Side-chain replacements in a minibinder against prefoldin subunit 6

The target is vertebrate prefoldin subunit 6: MAELIQKKLQGEVEKYQQLQKDLSKSMSGRQKLEAQLTENNIVKEELALLDGSNVVFKLLGPVLVKQELGEARATVGKRLDYITAEIKRYESQLRDLERQSEQQRETLAQLQQEFQRAQNAKAPGKA

The starting minibinder is: MSEEKKRKLVFRLETMRFPSEEEAIAFLQELAKEKPDREALVVLAAHPKGGVVARIAWDEYEEEQ

The two are predicted to dock like this:
Amino acid sequence: MAELIQKKLQGEVEKYQQLQKDLSKSMSGRQKLEAQLTENNIVKEELALLDGSNVVFKLLGPVLVKQELGEARATVGKRLDYITAEIKRYESQLRDLERQSEQQRETLAQLQQEFQRAQNAKAPGKA
Amino acid sequence: MSEEKKRKLVFRLETMRFPSEEEAIAFLQELAKEKPDREALVVLAAHPKGGVVARIAWDEYEEEQ
């Protein structure tokens, strides 16, 4: 009985450790996207200030092509939408991983308590 | 061996200054030849202290998963 509880406890600890790794990875991914959002907002602000005296280009492989300002603004807008959507996906993933981590902590606490009760039962009264 | 790896699109910004628009364009034309497999949006804007600033917004692909 105690040995079965101990094996299950070990398995649940491994699950908890994997959840912590997944959390760290997802937090890092979100942080990278936040940096991209900041950088591409700089480009958006630059494009908003153009009054027709500035020039916008697209680098397409070996050539440089002049690009219409409206199309450039649309391209950056789509980039920002993509980055924002990715951030929201990471935030949802993080909430789910945090929920699973809390549930796993509860499971570990219950199993540890059951393990202690099983060990106490194996040491019956000494007369 | 030809297992497709998932690549995510990453946007990286590079900023450079030039004495003039003409010099910026010449540099960008050479840059395009040097990096024929890459794409970017380039914004040239006047610098308050003279010359131009080029914002090169690269599309890059990184491997993930």

All structures and binding outcomes described here are computed predictions, not measurements.

The first variant makes the replacement A40V in the binder's second strand, and predicted affinity decreases. Like alanine, valine rests against target Leu59 and forms a backbone hydrogen bond with it. New contacts appear elsewhere, but the preceding binder loop loses its hold on target Gly61 and Pro62, suggesting that the branched side chain is awkward to accommodate. The starting design remains the parent sequence, the best so far and the basis for the next variant.

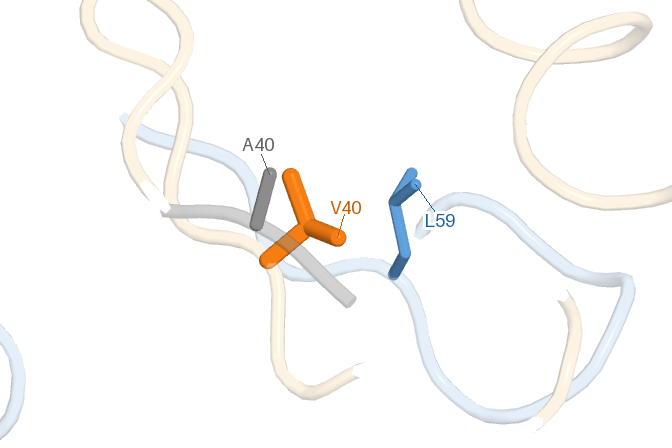
A40V beside target Leu59, with the old side chain in gray, the new one in orange and target residues in blue. Throughout, dashed lines are the polar contacts of just the one model drawn; the text counts only contacts that most of the models share.

A32Y, in the binder's first helix, brings a large predicted loss. Ala32 nestles against target Leu59, Pro62 and Val63, where the chain turns between two strands. With tyrosine there, the binder has no reliably modelled position on the target. A space that suits a methyl group probably cannot hold an aromatic ring.

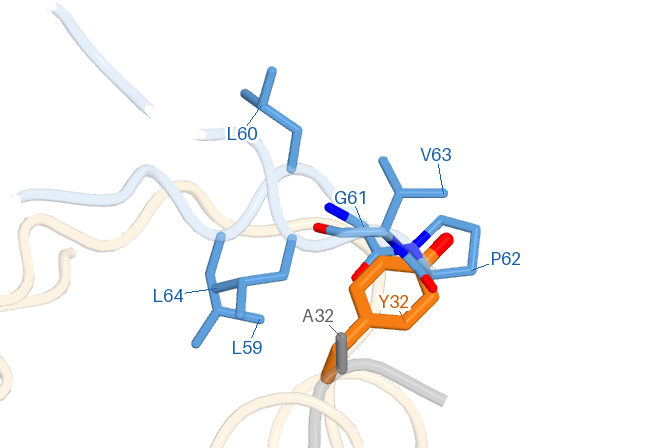
A32Y laid onto the parent sequence's pose, with target residues Leu59 through Leu64.

With K35R, in the loop after that helix, predicted affinity is essentially unchanged. Lysine and arginine are both long and positively charged, and each only grazes target Gly61. Hydrogen bonds from binder Arg38 and Leu44 to the target disappear without an evident cost. The replacement is not kept.

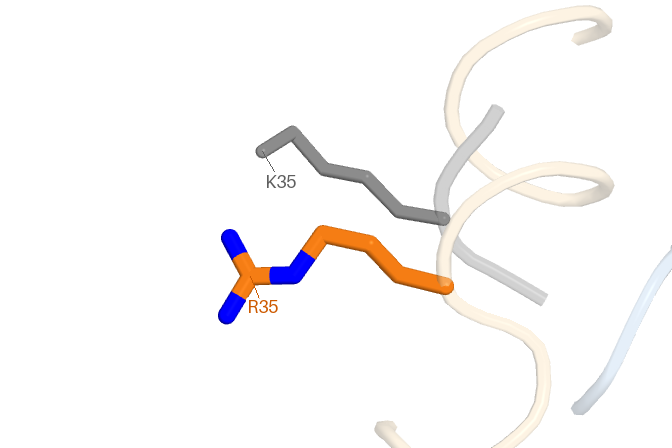
K35R, with no target residue near enough to be drawn.

K35L puts a hydrophobic side chain at the same position, and the predicted effect is neutral. Leucine also scarcely reaches target Gly61, so it has little opportunity to bury itself against the target. Position 35 appears to be peripheral, and Lys35 stays.

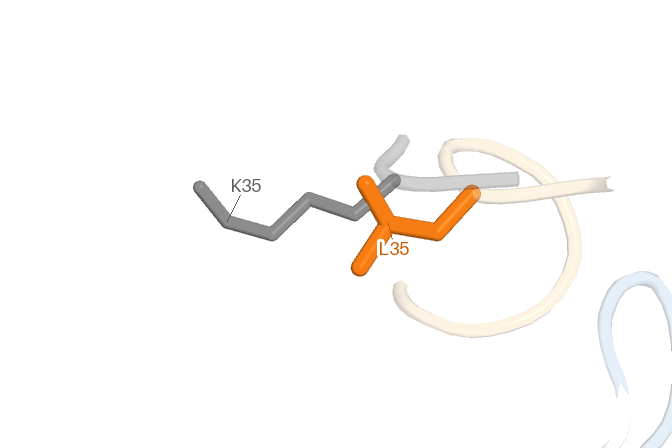
K35L, with no target residue within drawing distance.

Next comes L9P in the binder's first strand, and predicted affinity increases. Leu9 only brushes target Tyr82, whereas proline settles against it. Binder Phe11 and Trp58 gain backbone hydrogen bonds to target Asn40 and Arg79, respectively, while binder Leu44 loses one to target Asn54. Proline often disrupts strands, but its ring pairs well with aromatic side chains, and here its rigidity may also help position the neighbouring backbone. This variant becomes the parent sequence.

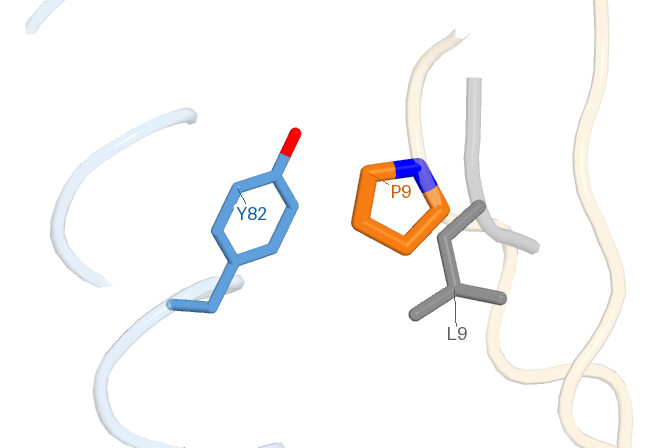
L9P beside target Tyr82.

Combining F11K in the first strand with L28M in the first helix has a strongly negative predicted effect. In the parent sequence, Phe11 lies against target Arg79, Tyr82 and Ile83, and Leu28 meets target Leu64. The variant cannot be placed on the target with confidence. Putting a charge into a largely hydrophobic site beside an arginine is a plausible cause, although the two replacements are not separated.

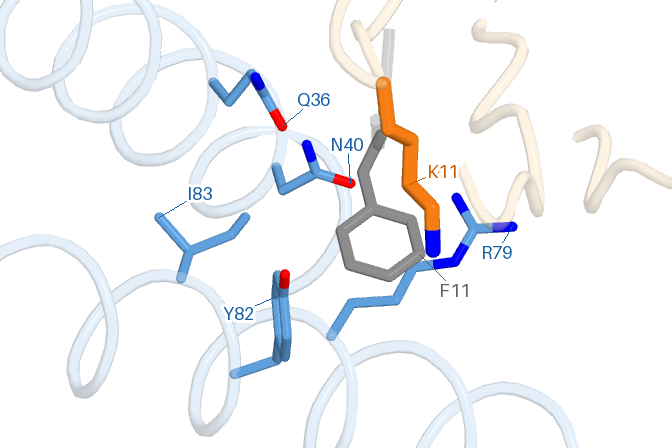
F11K laid onto the parent sequence's pose, with target Gln36, Asn40, Arg79, Tyr82 and Ile83.

The pair A46P and Y61W, in the second and third strands, gives a predicted gain. Ala46 has no consistent contact with the target, and proline only just reaches target Asn54. Neither aromatic residue at position 61 engages the target steadily. The contacts do not explain the gain, and neither replacement can be credited alone. Both join L9P in the parent sequence.

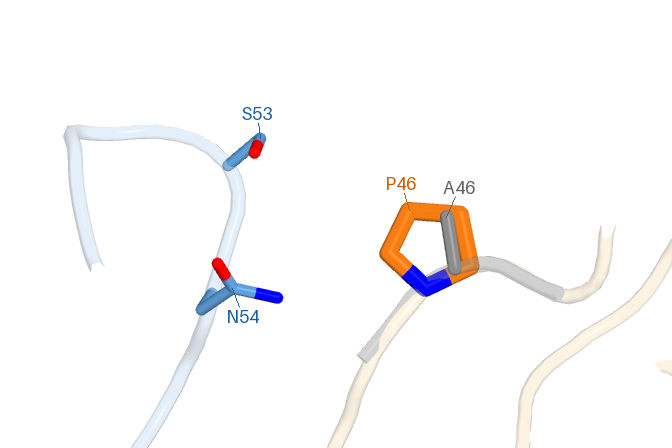
A46P near target Ser53 and Asn54.

When P36W is made in the loop after the first helix, predicted affinity decreases sharply. Proline sits against target Pro62, while tryptophan contacts target Leu59 instead. Binder Glu39 gains a salt bridge to target Lys58, but binder Phe11 and Leu13 lose backbone hydrogen bonds to target Asn40 and Glu39. The bulky ring may shift the binder enough to loosen its first strand from the target helix.

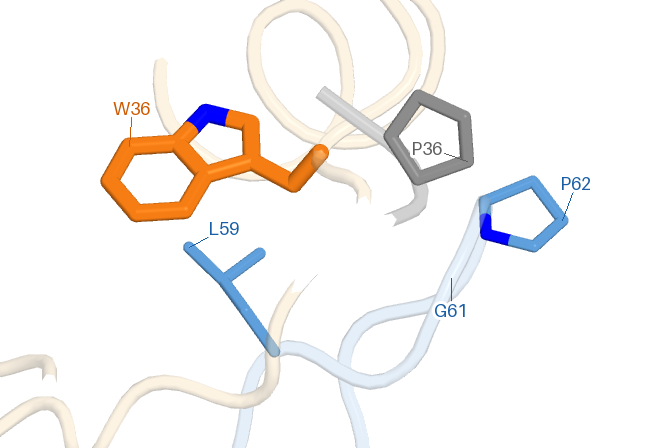
P36W with target Leu59, Gly61 and Pro62.

A32S returns to the first helix, with a negative predicted effect. Serine forms a hydrogen bond to the backbone of target Pro62 and touches target Leu59, but gives up alanine's contact with target Val63. Binder Pro36 also parts from target Pro62. A hydroxyl must shed water to enter such a nonpolar patch, and the new bond probably does not repay that cost.

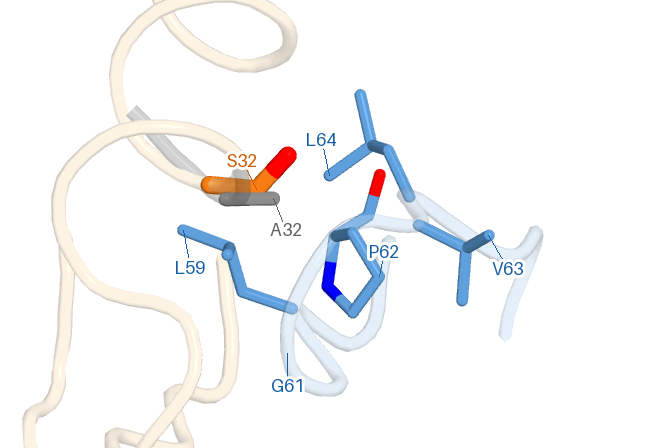
A32S among target Leu59, Gly61, Pro62, Val63 and Leu64.

A32V together with the loop replacement R38A leaves predicted affinity about where it was. Valine keeps alanine's contacts with target Pro62 and Val63 and adds Leu59 and Leu64, while binder Ala38 forms a backbone hydrogen bond with target Gly61. Meanwhile, binder Gln29, Pro36 and Ala40 lose contacts, so the changes may cancel. A small hydrophobic residue seems acceptable at position 32, at least alongside R38A. Neither replacement is carried forward.

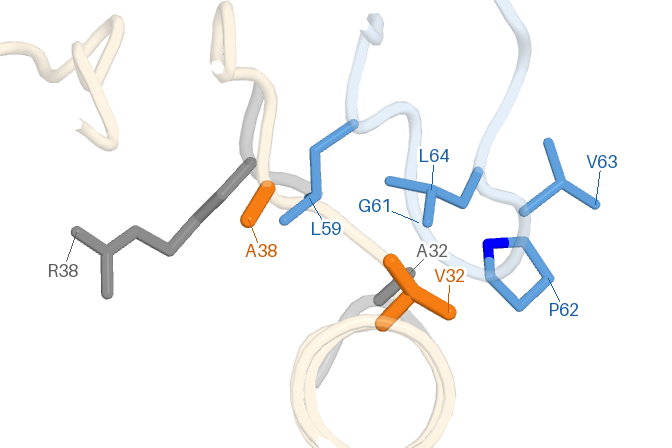
A32V and R38A with target Leu59, Gly61, Pro62, Val63 and Leu64.

The variant with K33G in the first helix and D59P in the third strand shows a large predicted loss. Before and after, these positions make only glancing contact with target Pro62 and Arg79, respectively. The notable change is at binder Phe11, which leaves target Tyr82 and Ile83 for Asn40 and Val76. Glycine can destabilize a helix and proline can distort a strand, so either might displace Phe11 by altering the binder's fold.

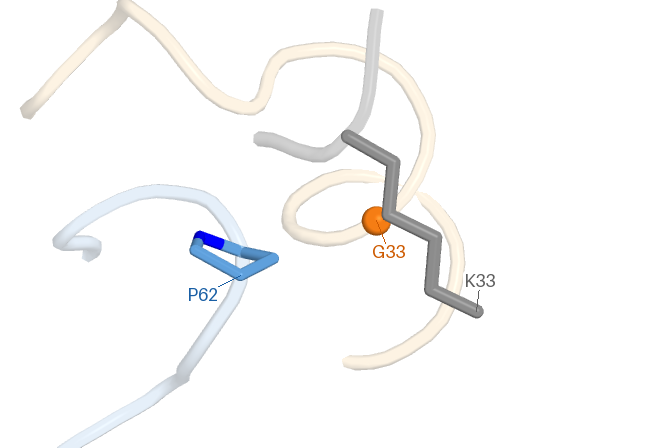
K33G near target Pro62.

For R55I, in the third strand, the predicted effect is negative. Arg55 lies along target Ile42 and Glu46 and forms a salt bridge with the glutamate. Isoleucine still touches Glu46, but it cannot pair with the charge and no longer reaches Ile42. Both the length and the positive charge of arginine appear useful against this helix.

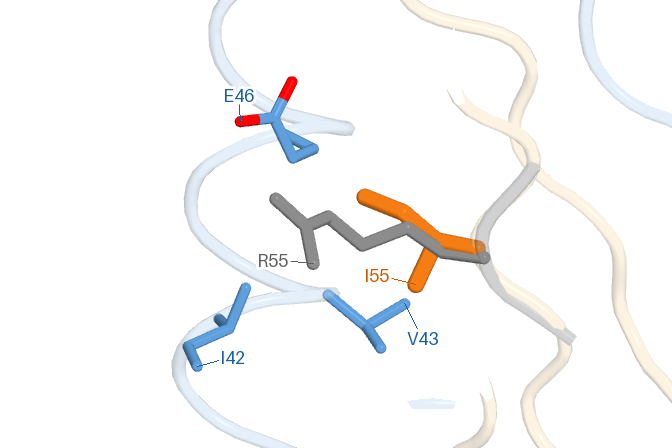
R55I with target Ile42, Val43 and Glu46.

K33M, in the first helix, makes no appreciable difference to predicted affinity. Methionine leans on target Pro62, which lysine only skims. Contact with target Leu59 is redistributed, with binder Leu31 and Ala32 gaining it as Ala40 and Val42 lose their nonpolar contact there. This looks like an even exchange, and the parent sequence retains Lys33.

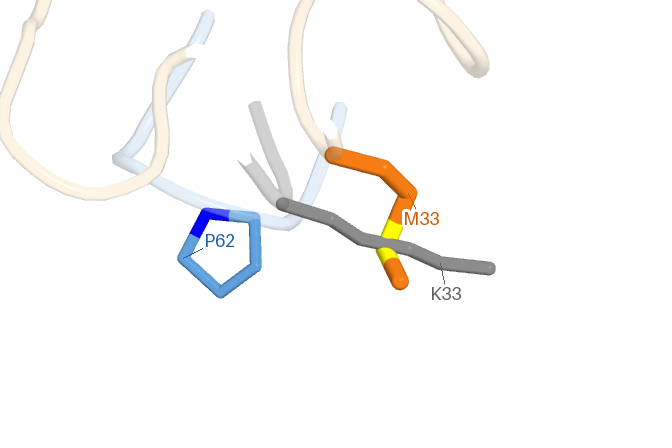
K33M beside target Pro62.

E21R reverses a charge earlier in the same helix, and predicted affinity holds steady. Glu21 hardly meets target Val55, whereas arginine lies against it and donates a hydrogen bond to the backbone of target Ser53. Such a bond may be worth little when it competes with water and restrains a flexible side chain. The replacement is not adopted.

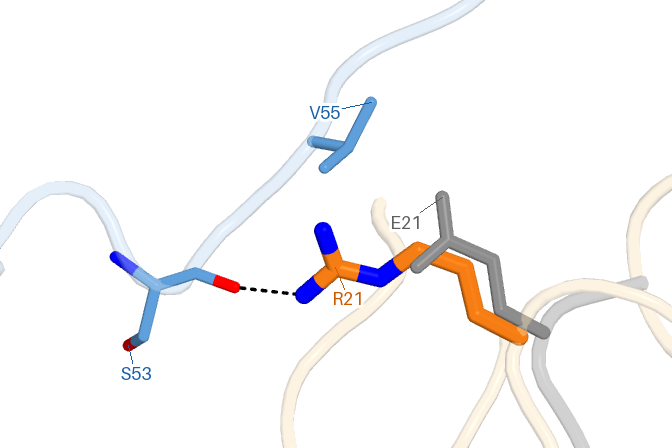
E21R with target Ser53 and Val55.

The loop replacement P36A has a positive predicted effect. Alanine preserves the contact with target Pro62 and adds one with Gly61. Binder Leu31 now meets target Leu59, and binder Glu39 forms a salt bridge with target Lys58, though each of these also appears in variants that bring no gain. Given the result with tryptophan, a reasonable inference is that a small side chain lets this loop fit closely against the target's turn. P36A enters the parent sequence.

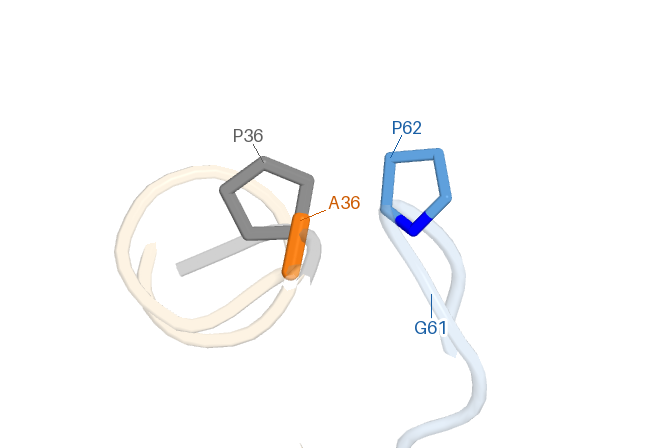
P36A beside target Gly61 and Pro62.

With F11M alone in the first strand, predicted affinity decreases greatly. Methionine touches target Asn40 and Arg79, but lacks phenylalanine's contacts with Tyr82 and Ile83, and the backbone hydrogen bonds to target Gln36 and Asn40 are gone. Hydrophobic character alone seems insufficient. The broad, rigid ring probably fills this site between the target's helices in a way that a flexible chain cannot.

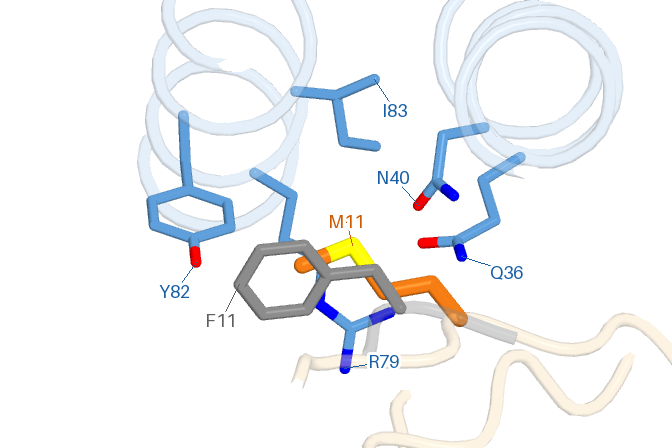
F11M among target Gln36, Asn40, Arg79, Tyr82 and Ile83.

Pairing F11E with A40L in the second strand produces a large predicted loss. No dependable bound arrangement emerges, so the new contacts are unknown. Glutamate replaces the ring facing target Tyr82 and Ile83 with a charge, and leucine adds bulk where alanine meets target Leu59. Earlier variants suggest that both positions are sensitive, and either replacement could be responsible.

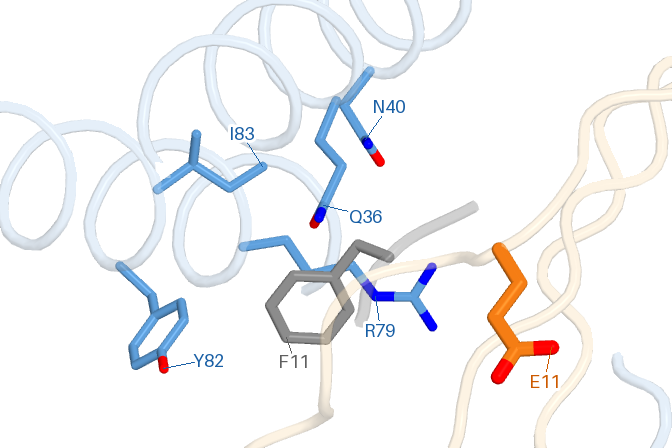
F11E laid onto the parent sequence's pose, with target Gln36, Asn40, Arg79, Tyr82 and Ile83.

V42A shortens a side chain in the second strand, and the predicted effect is strongly negative. The backbone hydrogen bond with target Phe57 survives, but valine's nonpolar contact with that residue is lost. Binder Phe11, Leu13 and Ala57 also lose backbone hydrogen bonds, and new polar contacts elsewhere do not compensate. Pairing the strands apparently needs the support of a well-fitted hydrophobic side chain.

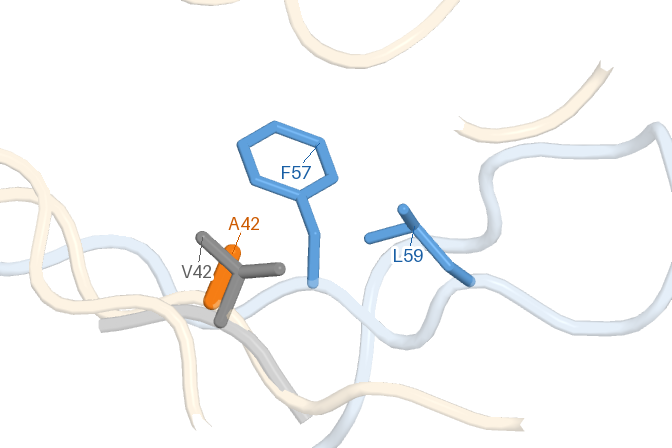
V42A with target Phe57 and Leu59.

A57Y, in the third strand, decreases predicted affinity by a wide margin. The backbone of Ala57 accepts a hydrogen bond from target Arg79. Tyrosine loses this, instead touching target Val43 and bonding to Glu46, while binder Phe11 and Leu13 lose some of their contacts with the same helix. The larger side chain may wedge the binder's sheet away from the target.

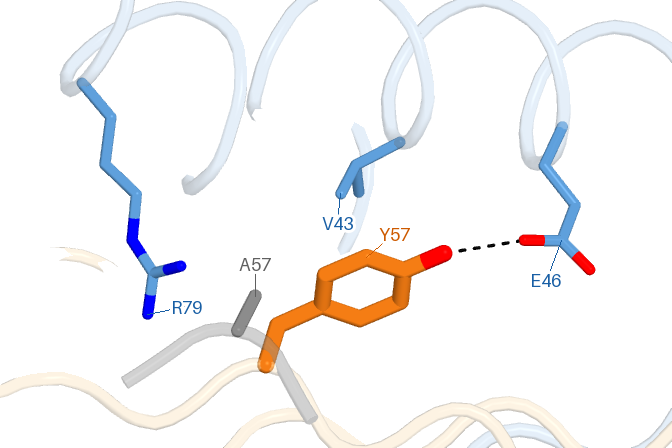
A57Y with target Val43, Glu46 and Arg79.

The best design overall carries L9P, P36A, A46P and Y61W, with a large predicted gain over the start and a confidently modelled interface. Its sequence is: MSEEKKRKPVFRLETMRFPSEEEAIAFLQELAKEKADREALVVLAPHPKGGVVARIAWDEWEEEQ

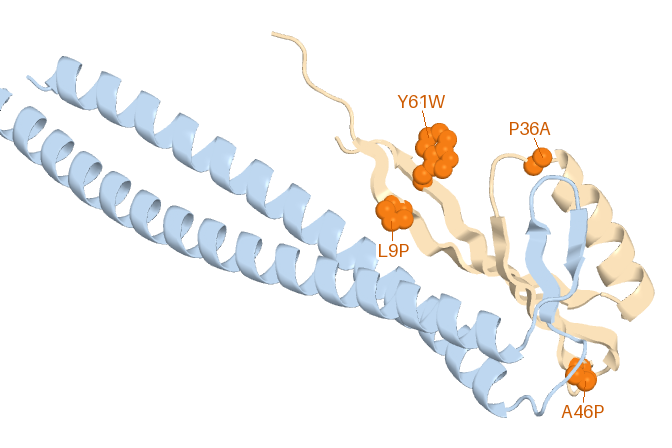
The final complex, with the target in pale blue, the binder in pale orange and the side chains that differ from the start as orange spheres.

Against the target's helices, the predictions favor a binder with phenylalanine at position 11, facing target Arg79, Tyr82 and Ile83, and proline at position 9, also against Tyr82. Binder Leu13 supplies hydrophobic contact with target Ile42 and Val43, and a long, positive side chain at position 55 complements target Glu46.

Along the target's strands, they favor backbone pairing through binder positions 40, 42 and 44, with valine at 42 joining binder Ile25 and Leu44 around target Phe57. Small side chains suit the close approaches, particularly alanine at binder positions 32, 36 and 40 near target Leu59 to Val63, and at 57 near target Arg79. Binder Pro46 and Trp61 are favored as a pair, for reasons the contacts leave open.

The predictions argue against bulky rings at binder positions 32, 36 and 57, a polar group at 32, removing the ring at 11, trimming position 42, and combining glycine at 33 with proline at 59. Added contacts at peripheral positions such as 21 and 33 bring little predicted benefit, so preserving the central fit comes first.